Mutating a nanobody against the cell division protein BolA

The nanobody covers a surface of BolA, from Gammaproteobacteria, where helices lie beside a β-strand. The helices present glutamines, a tyrosine and small hydrophobic side chains. The strand offers backbone groups for hydrogen bonding, and the loop leading into it carries a histidine.

Target sequence: MITAEDIQQRLESGIEGAQAMVRLDGNKCLVAVASAAFEGLRSVKKQQLVYACLNELIASGELHAVSMHTYTPSEWESQKKLGIPGF

Starting nanobody: QVQLVESGGGLVQAGGSLTLSCVASGRTDSILDMGWFRQAPGKEREFVAAINWIDGSTNYADSVKGRFTISRDDAKNTVYLQMNSLKPEETAVYYCAAGGWVSRDPGPEYYDYWGQGTQVTVSS

Backbone model:
């Protein structure tokens, strides 16, 4: 059975320098991912990097649905002060 | 905040074609999926088609496969629904929807934002 910790490890291993927070409610998953690898990328490119780590889980049926927020390190520090959406 | 505005609805003869458009504005960086639903009088809103904004993959209701095509223009934050070979039973209000979820199942619970709808009327 897939766990939030397993998903976090996939994200942090699959994206250079990433920090991830994961919320898993049954088979629906929300992720928040911060990485310097996102610097200068458009939103869809950042989303593609995250999705590449997770699409196997959607295809296998271990996850039914995924939502994601992507941050540069500076955005992450700022957003933590306001509260990460969904956490 | 995302706003969705549909256009392209109207009256068409059975067997005819229409193209619907939906423009998204506001905080569109949170959109992961866009799609179309429709609702005929006295019926529940039903799924028509969706496009995954991340990878471009599409999903269609069985009733429209082969006749309807969903596509997108990333630069304009616009999704299109090309409807060919229209049938009278496809008369409905068509709603554009957008959400921050990618899912295996195109249910309305995965769509956070909805347009006001555009009427499509197919005369026999």
């Amino acid at each position: 059975m897939i766990t939030a910790e397993d998903i976090q490890q996939r994200l942090e291993s699959g994206i250079e320098g990433a920090q991830a927070m994961v919320r898993l409610d049954g088979n629906k998953c929300l992720v928040a991912v911060a990485s310097a690898a996102f610097e200068g990328l458009r939103s869809v490119k950042k989303q593609q990097l995250v999705y590449a780590c997770l699409n196997e889980l959607i295809a296998s049926g271990e996850l039914h649905a995924v939502s994601m927020h992507t941050y540069t390190p500076s955005e992450w520090e700022s957003q933590k002060k306001l509260g990460i959406p969904g956490f | 905040q995302v706003q969705l505005v549909e256009s392209g609805g109207g009256l068409v003869q059975a067997g005819g074609s229409l193209t619907l458009s939906c423009v998204a504005s506001g905080r569109t960086d949170s959109i992961l999926d866009m799609g179309w639903f429709r609702q005929a009088p006295g019926k529940e809103r039903e799924f028509v088609a969706a496009i995954n904004w991340i990878d471009g993959s599409t999903n269609y209701a069985d009733s429209v496969k082969g006749r309807f095509t969903i596509s997108r223009d990333d630069a304009k934050n616009t999704v299109y629904l090309q409807m060919n070979s229209l049938k009278p039973e496809e008369t409905a209000v068509y709603y554009c929807a957008a959400g921050g979820w990618v899912s295996r199942d195109p249910g309305p619970e995965y769509y956070d934002y909805w347009g006001q709808g555009t009427q499509v009327t197919v005369s026999s």

All structures and outcomes here are model predictions, with no experimental check. Residues are numbered sequentially along each chain, not by an antibody scheme.

At the start, the nanobody's CDR1 and CDR2 meet the target around Gln47, Gln48, Tyr51 and Met68, while CDR3 runs along target residues His64 to Ser67. Each variant mutates the nanobody and is compared with the best design so far, which is replaced only when predicted binding improves.

L32Q, in CDR1, reduces predicted binding. Leu32 packs against target Gln47, Ser67 and Met68. Glutamine gains a hydrogen bond to the Met68 backbone but lets go of Ser67. The new bond probably does not repay the cost of putting a polar amide where a hydrophobic side chain fits.

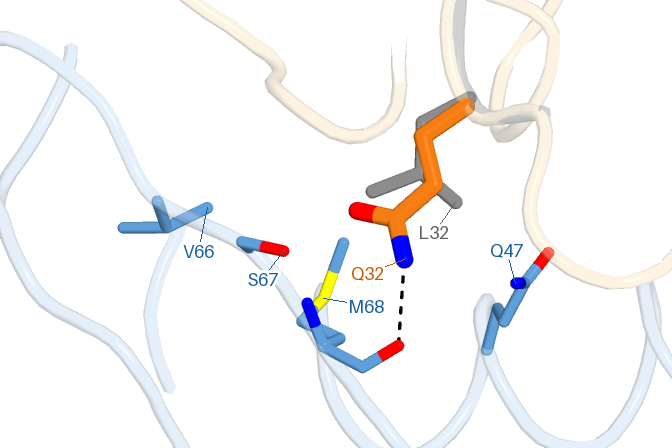
L32Q beside target Gln47, Ser67 and Met68, with the old side chain gray, the new one orange and target residues blue. Each close-up shows one of several predicted models, with close polar atoms joined by dashes; the description keeps to bonds found in a majority of the models.

V102T, in CDR3, is predicted to bind worse. Val102 rests against target Tyr51 and pairs its backbone with target Val66. Threonine keeps both and also packs on Val66, though the nanobody's Tyr110 loses its hydrogen bond to target His64. The two side chains are similar in shape, so the hydroxyl may be unwelcome in this nonpolar spot.

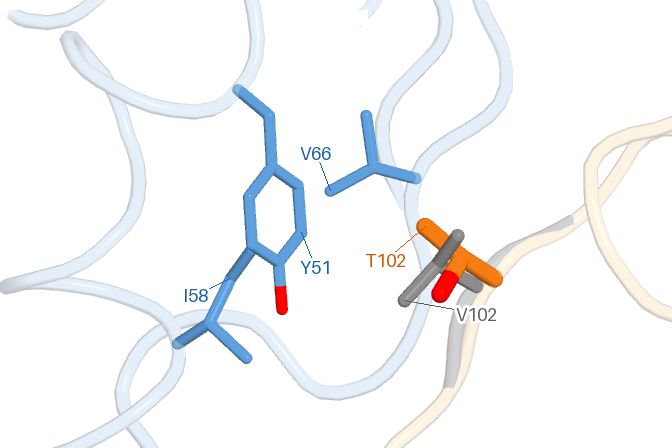
V102T with target Tyr51, Ile58 and Val66.

V102G has a strongly negative predicted effect. The model no longer places the nanobody with confidence, so individual contacts cannot be read. Glycine removes the side chain that meets target Tyr51 and may also loosen the backbone that pairs with the strand.

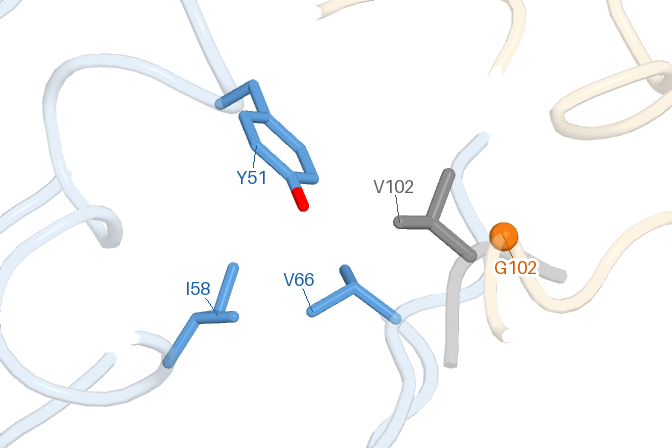
V102G with target Tyr51, Ile58 and Val66.

With G100S, in CDR3, predicted binding is essentially unchanged. Glycine and serine both hydrogen-bond to target Ser67 through the backbone, and the added side chain finds no partner.

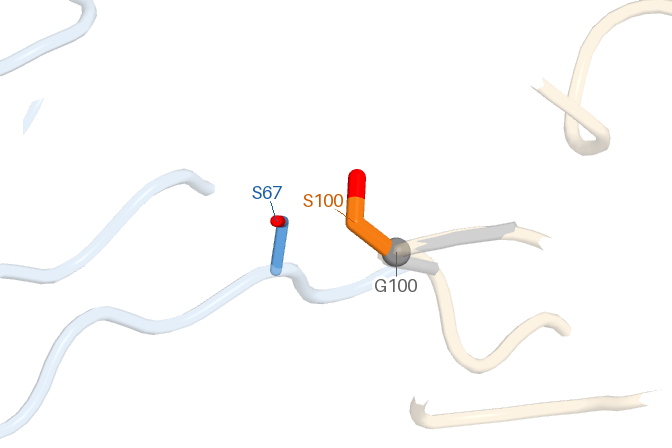
G100S next to target Ser67.

R104A, also in CDR3, scores about level with the best design so far. Arg104 hydrogen-bonds to the backbones of target Ile58 and Ala59 and lies against Gly61 and His64. Alanine retains only the backbone-to-backbone bond with His64. The arginine's contacts look substantial, yet they seem dispensable here, perhaps because pinning down a long, charged side chain costs about as much as it returns.

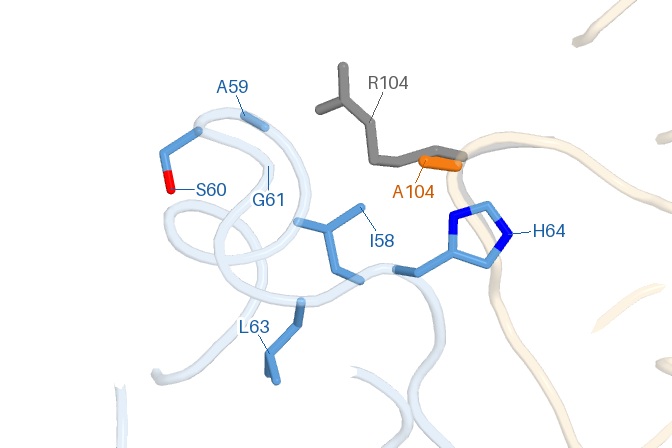
R104A with target Ile58, Ala59, Gly61 and His64.

D105E makes no real difference to predicted binding. This CDR3 residue lies against target His64 as either aspartate or glutamate, so there appears to be room for a longer acidic side chain.

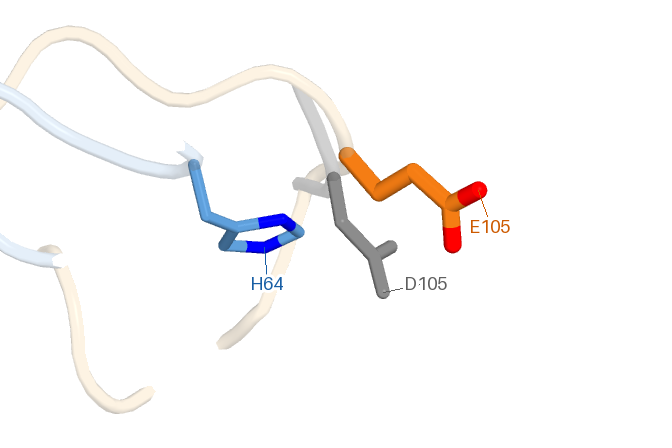
D105E next to target His64.

V102S is predicted to impair binding. Serine keeps the backbone bond to target Val66 but no longer packs on Tyr51. Elsewhere, the nanobody's Asp74 gains a salt bridge to target Arg42, its Ser103 bonds to His64, and its Arg104 shifts toward Ile58 and away from Ala59, Gly61 and His64. These gains apparently cannot make up for the lost hydrophobic contact.

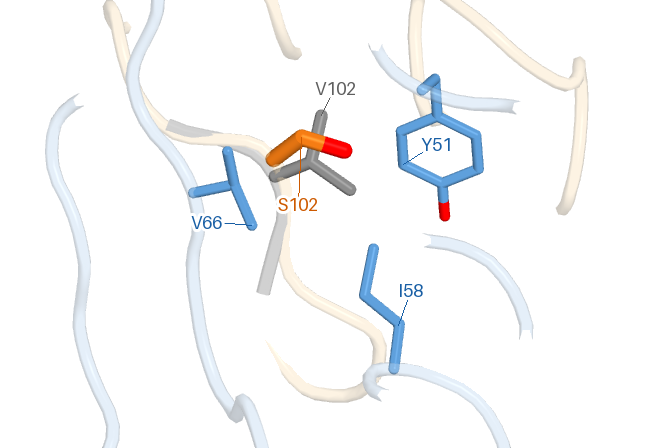
V102S with target Tyr51, Ile58 and Val66.

D55G, in CDR2, sharply reduces predicted binding. Asp55 only grazes target Tyr51, and glycine makes no lasting contact. So small a change at the interface does not explain the result. The aspartate may help hold the loop in shape.

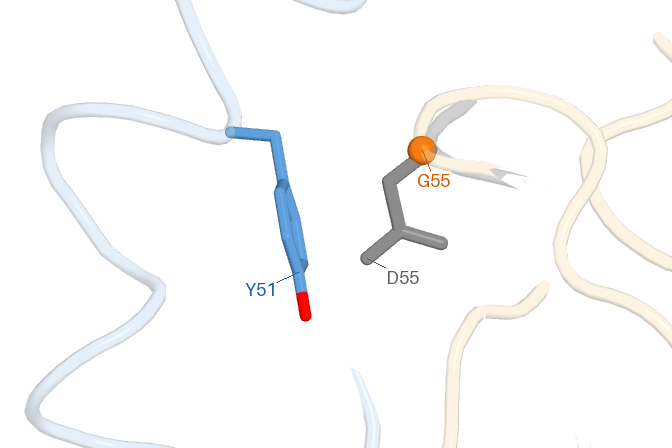
D55G near target Tyr51.

G100F scores below the best design so far. The backbone bond to target Ser67 persists, the ring gains no contact, and the nanobody's Ser103 comes away from target Ala65. That could reflect a small shift in CDR3, but the contacts give no firm cause.

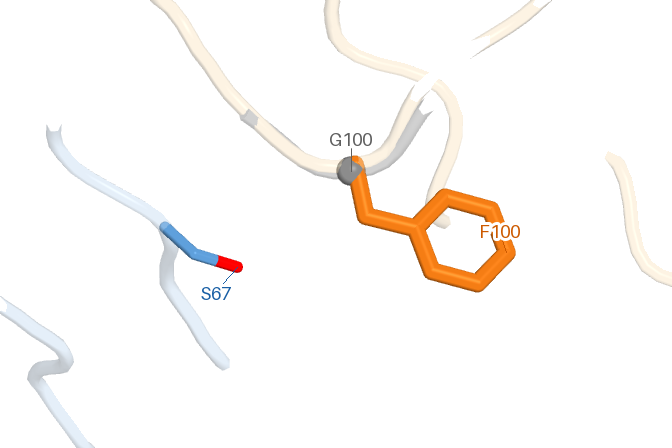
G100F next to target Ser67.

I54P, in CDR2, improves predicted binding and becomes the best design so far. Ile54 packs against target Gln47, Gln48, Tyr51 and Met68. Proline packs only on Gln47 and Tyr51, while keeping the backbone hydrogen bond to Gln48. The gains lie elsewhere: the nanobody's Ile31 backbone bonds to target Gln47, its Trp53 settles on Val44, and its framework Asp74 forms a salt bridge with Arg42, although its Asp105 leaves His64. A compact ring that restricts the backbone plausibly seats CDR2 and its neighbors better against the helix.

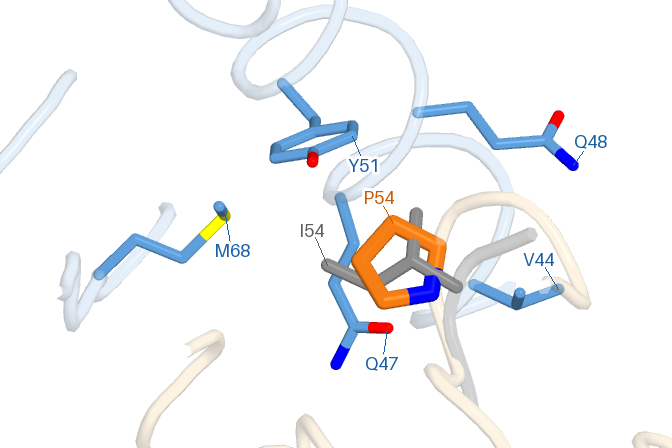
I54P with target Val44, Gln47, Gln48, Tyr51 and Met68.

P54Q is predicted to bind much worse than the proline design. Glutamine keeps proline's contacts, adds packing on target Gln48 and hydrogen-bonds to Gln47, while the nanobody's Ser103 loses a bond to the backbone of target His64. The richer local contacts do not help, which suggests that proline's rigidity or nonpolar surface matters more.

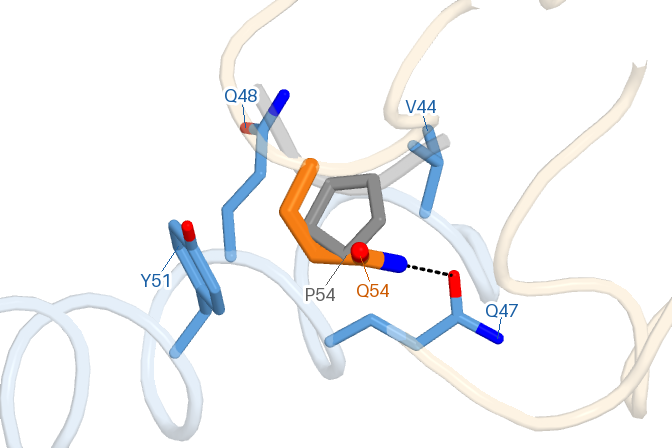
P54Q with target Val44, Gln47, Gln48 and Tyr51.

P106F, in CDR3, has a positive predicted effect and is carried forward with I54P. Neither proline nor phenylalanine makes sustained contact with the target. Next door, the nanobody's Asp105 gains a hydrogen bond to target His64 as its Ser103 loses one. The benefit is probably indirect, through the shape of the loop.

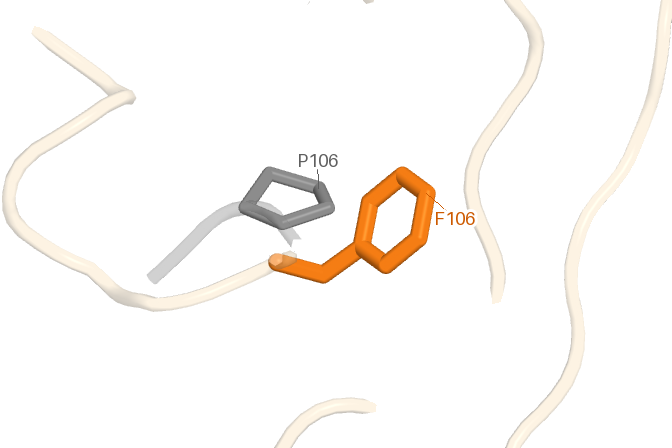
P106F, with no target residue near enough to be drawn.

With D105Q, predicted binding drops steeply. Asp105 now both packs on target His64 and hydrogen-bonds to it, whereas glutamine holds no steady contact. The nanobody's Arg104 also loses its hold on target Ile58, Ala59 and Gly61, while its Val102 picks up Ile58. Glutamate was tolerated, albeit in the starting design, so the missing negative charge is a likelier cause than the extra length.

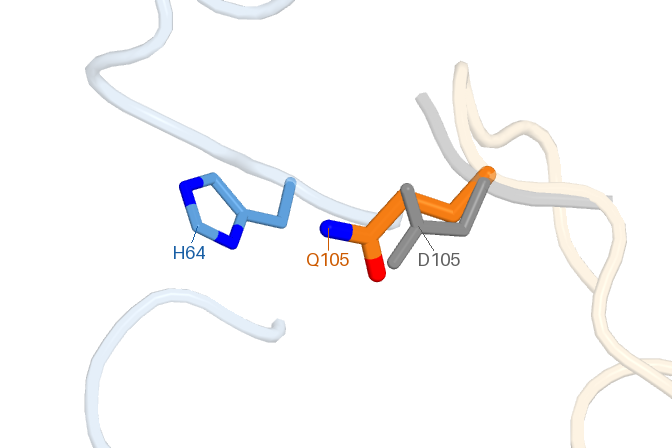
D105Q near target His64.

Y110W, in CDR3, scores above the best design so far and joins I54P/P106F. At this stage Tyr110 packs against target Lys28 and Ala65, and tryptophan extends that coverage to His64. The nanobody's Ser103 trades its contact with Ala65 for a hydrogen bond to His64. The broader indole ring likely covers this patch more completely.

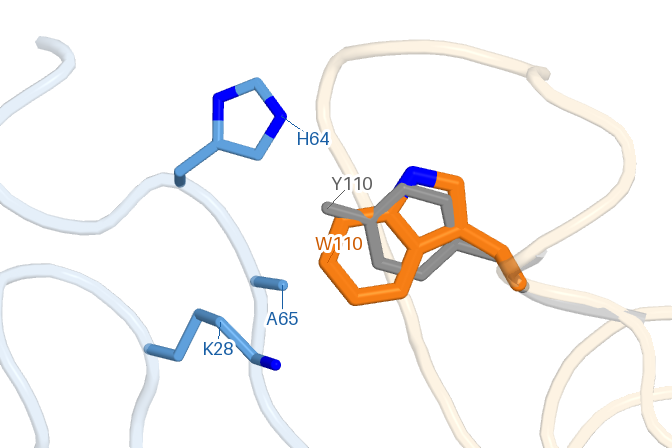
Y110W with target Lys28, His64 and Ala65.

D29S, in CDR1, leaves predicted binding about where it was and is not kept. Both residues reach target Gln47 through the backbone, so the side chain seems to matter little. A new backbone bond from the nanobody's Asp74 to target Arg42 brings no evident benefit.

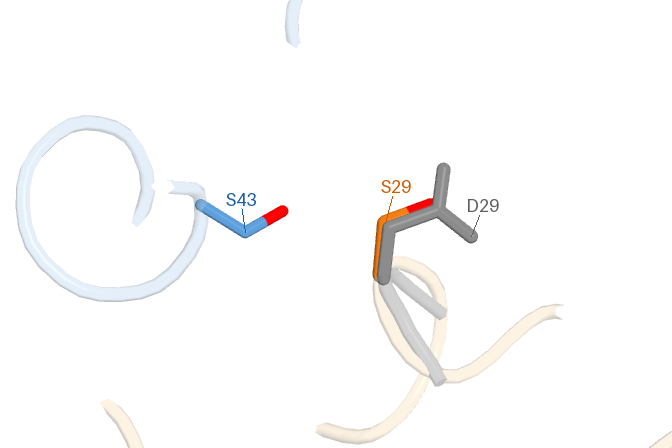
D29S near target Ser43.

V102Y is predicted to impair binding severely. Tyrosine keeps the contacts with target Tyr51 and Val66 and reaches Ile58, and the nanobody's Pro54 and Asp55 gain hydrogen bonds to Gln48 and Tyr51, respectively. However, its Ser103 and Arg104 lose their bonds to target His64, and Arg104 leaves Gly61. The large ring seems to pry the following stretch of CDR3 off the target.

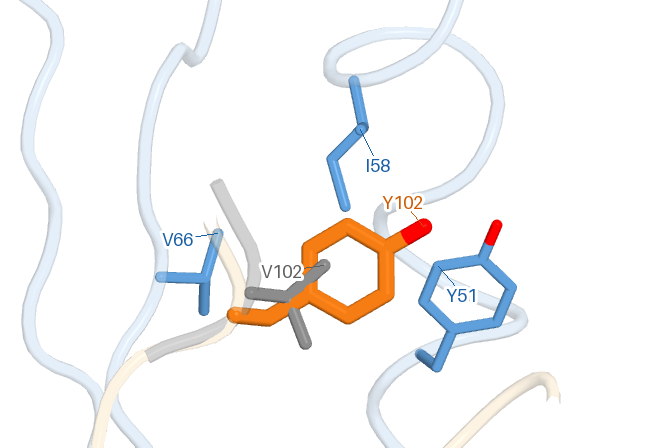
V102Y with target Tyr51, Ile58 and Val66.

For V102L, the predicted effect is neutral, and valine stays. Leucine preserves the Tyr51 contact and backbone pairing while also packing on target Val66. The nanobody's Asn52 gains packing and a hydrogen bond with Tyr51, and its Pro54 backbone bonds to Gln48, without net gain. Together, the variants at 102 point to a site suited to a medium-sized aliphatic side chain.

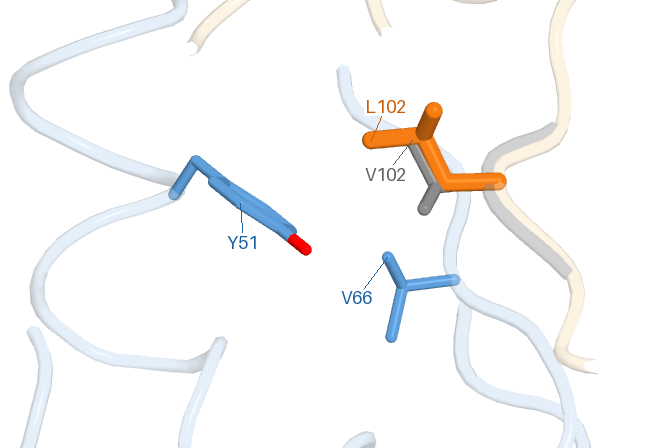
V102L with target Tyr51 and Val66.

G100Y is predicted to bind about as well as the best design so far and is not adopted. Once more, the only contact is the backbone bond to target Ser67. Since tyrosine is tolerated, bulk alone cannot explain the earlier result with phenylalanine. The hydroxyl or the intervening mutations could account for the difference.

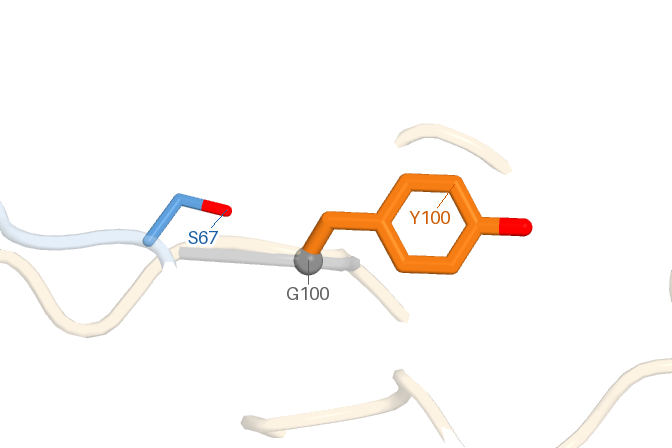
G100Y next to target Ser67.

The best design overall is I54P/P106F/Y110W. It is predicted to bind far better than the starting nanobody, and its interface is modelled with confidence.

Final nanobody: QVQLVESGGGLVQAGGSLTLSCVASGRTDSILDMGWFRQAPGKEREFVAAINWPDGSTNYADSVKGRFTISRDDAKNTVYLQMNSLKPEETAVYYCAAGGWVSRDFGPEWYDYWGQGTQVTVSS

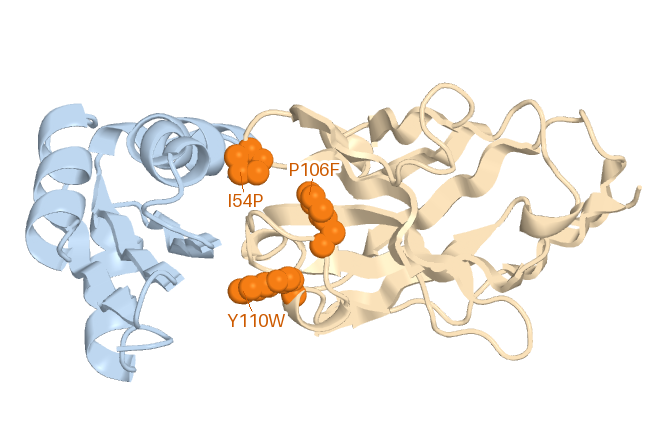
The final complex, with the target pale blue, the nanobody pale orange and the side chains that differ from the start as orange spheres.

On this target, the predictions favor a CDR3 that pairs its backbone with His64, Val66 and Ser67, supported by well-sized nonpolar side chains. Nanobody position 102 does best with valine or leucine against target Tyr51. Around target His64, the preferred residues are an acid at nanobody position 105 and tryptophan at 110, with phenylalanine at 106 apparently helping indirectly. The nanobody's Trp101 covers target Lys28 and the strand, but was never varied. On the helical side, the predictions favor leucine at nanobody position 32, proline at 54 and aspartate at 55, facing target Gln47, Tyr51 and Met68.

The nanobody's side chains at 29 and 104 appear replaceable, and nothing tried at 100 improves on glycine. The predictions argue against glutamine at 32, 54 or 105, glycine at 55, phenylalanine at 100, and anything tiny, polar or as large as tyrosine at 102. An extra hydrogen bond is not in itself a predicted gain, especially when it comes at the expense of nonpolar packing or loop shape.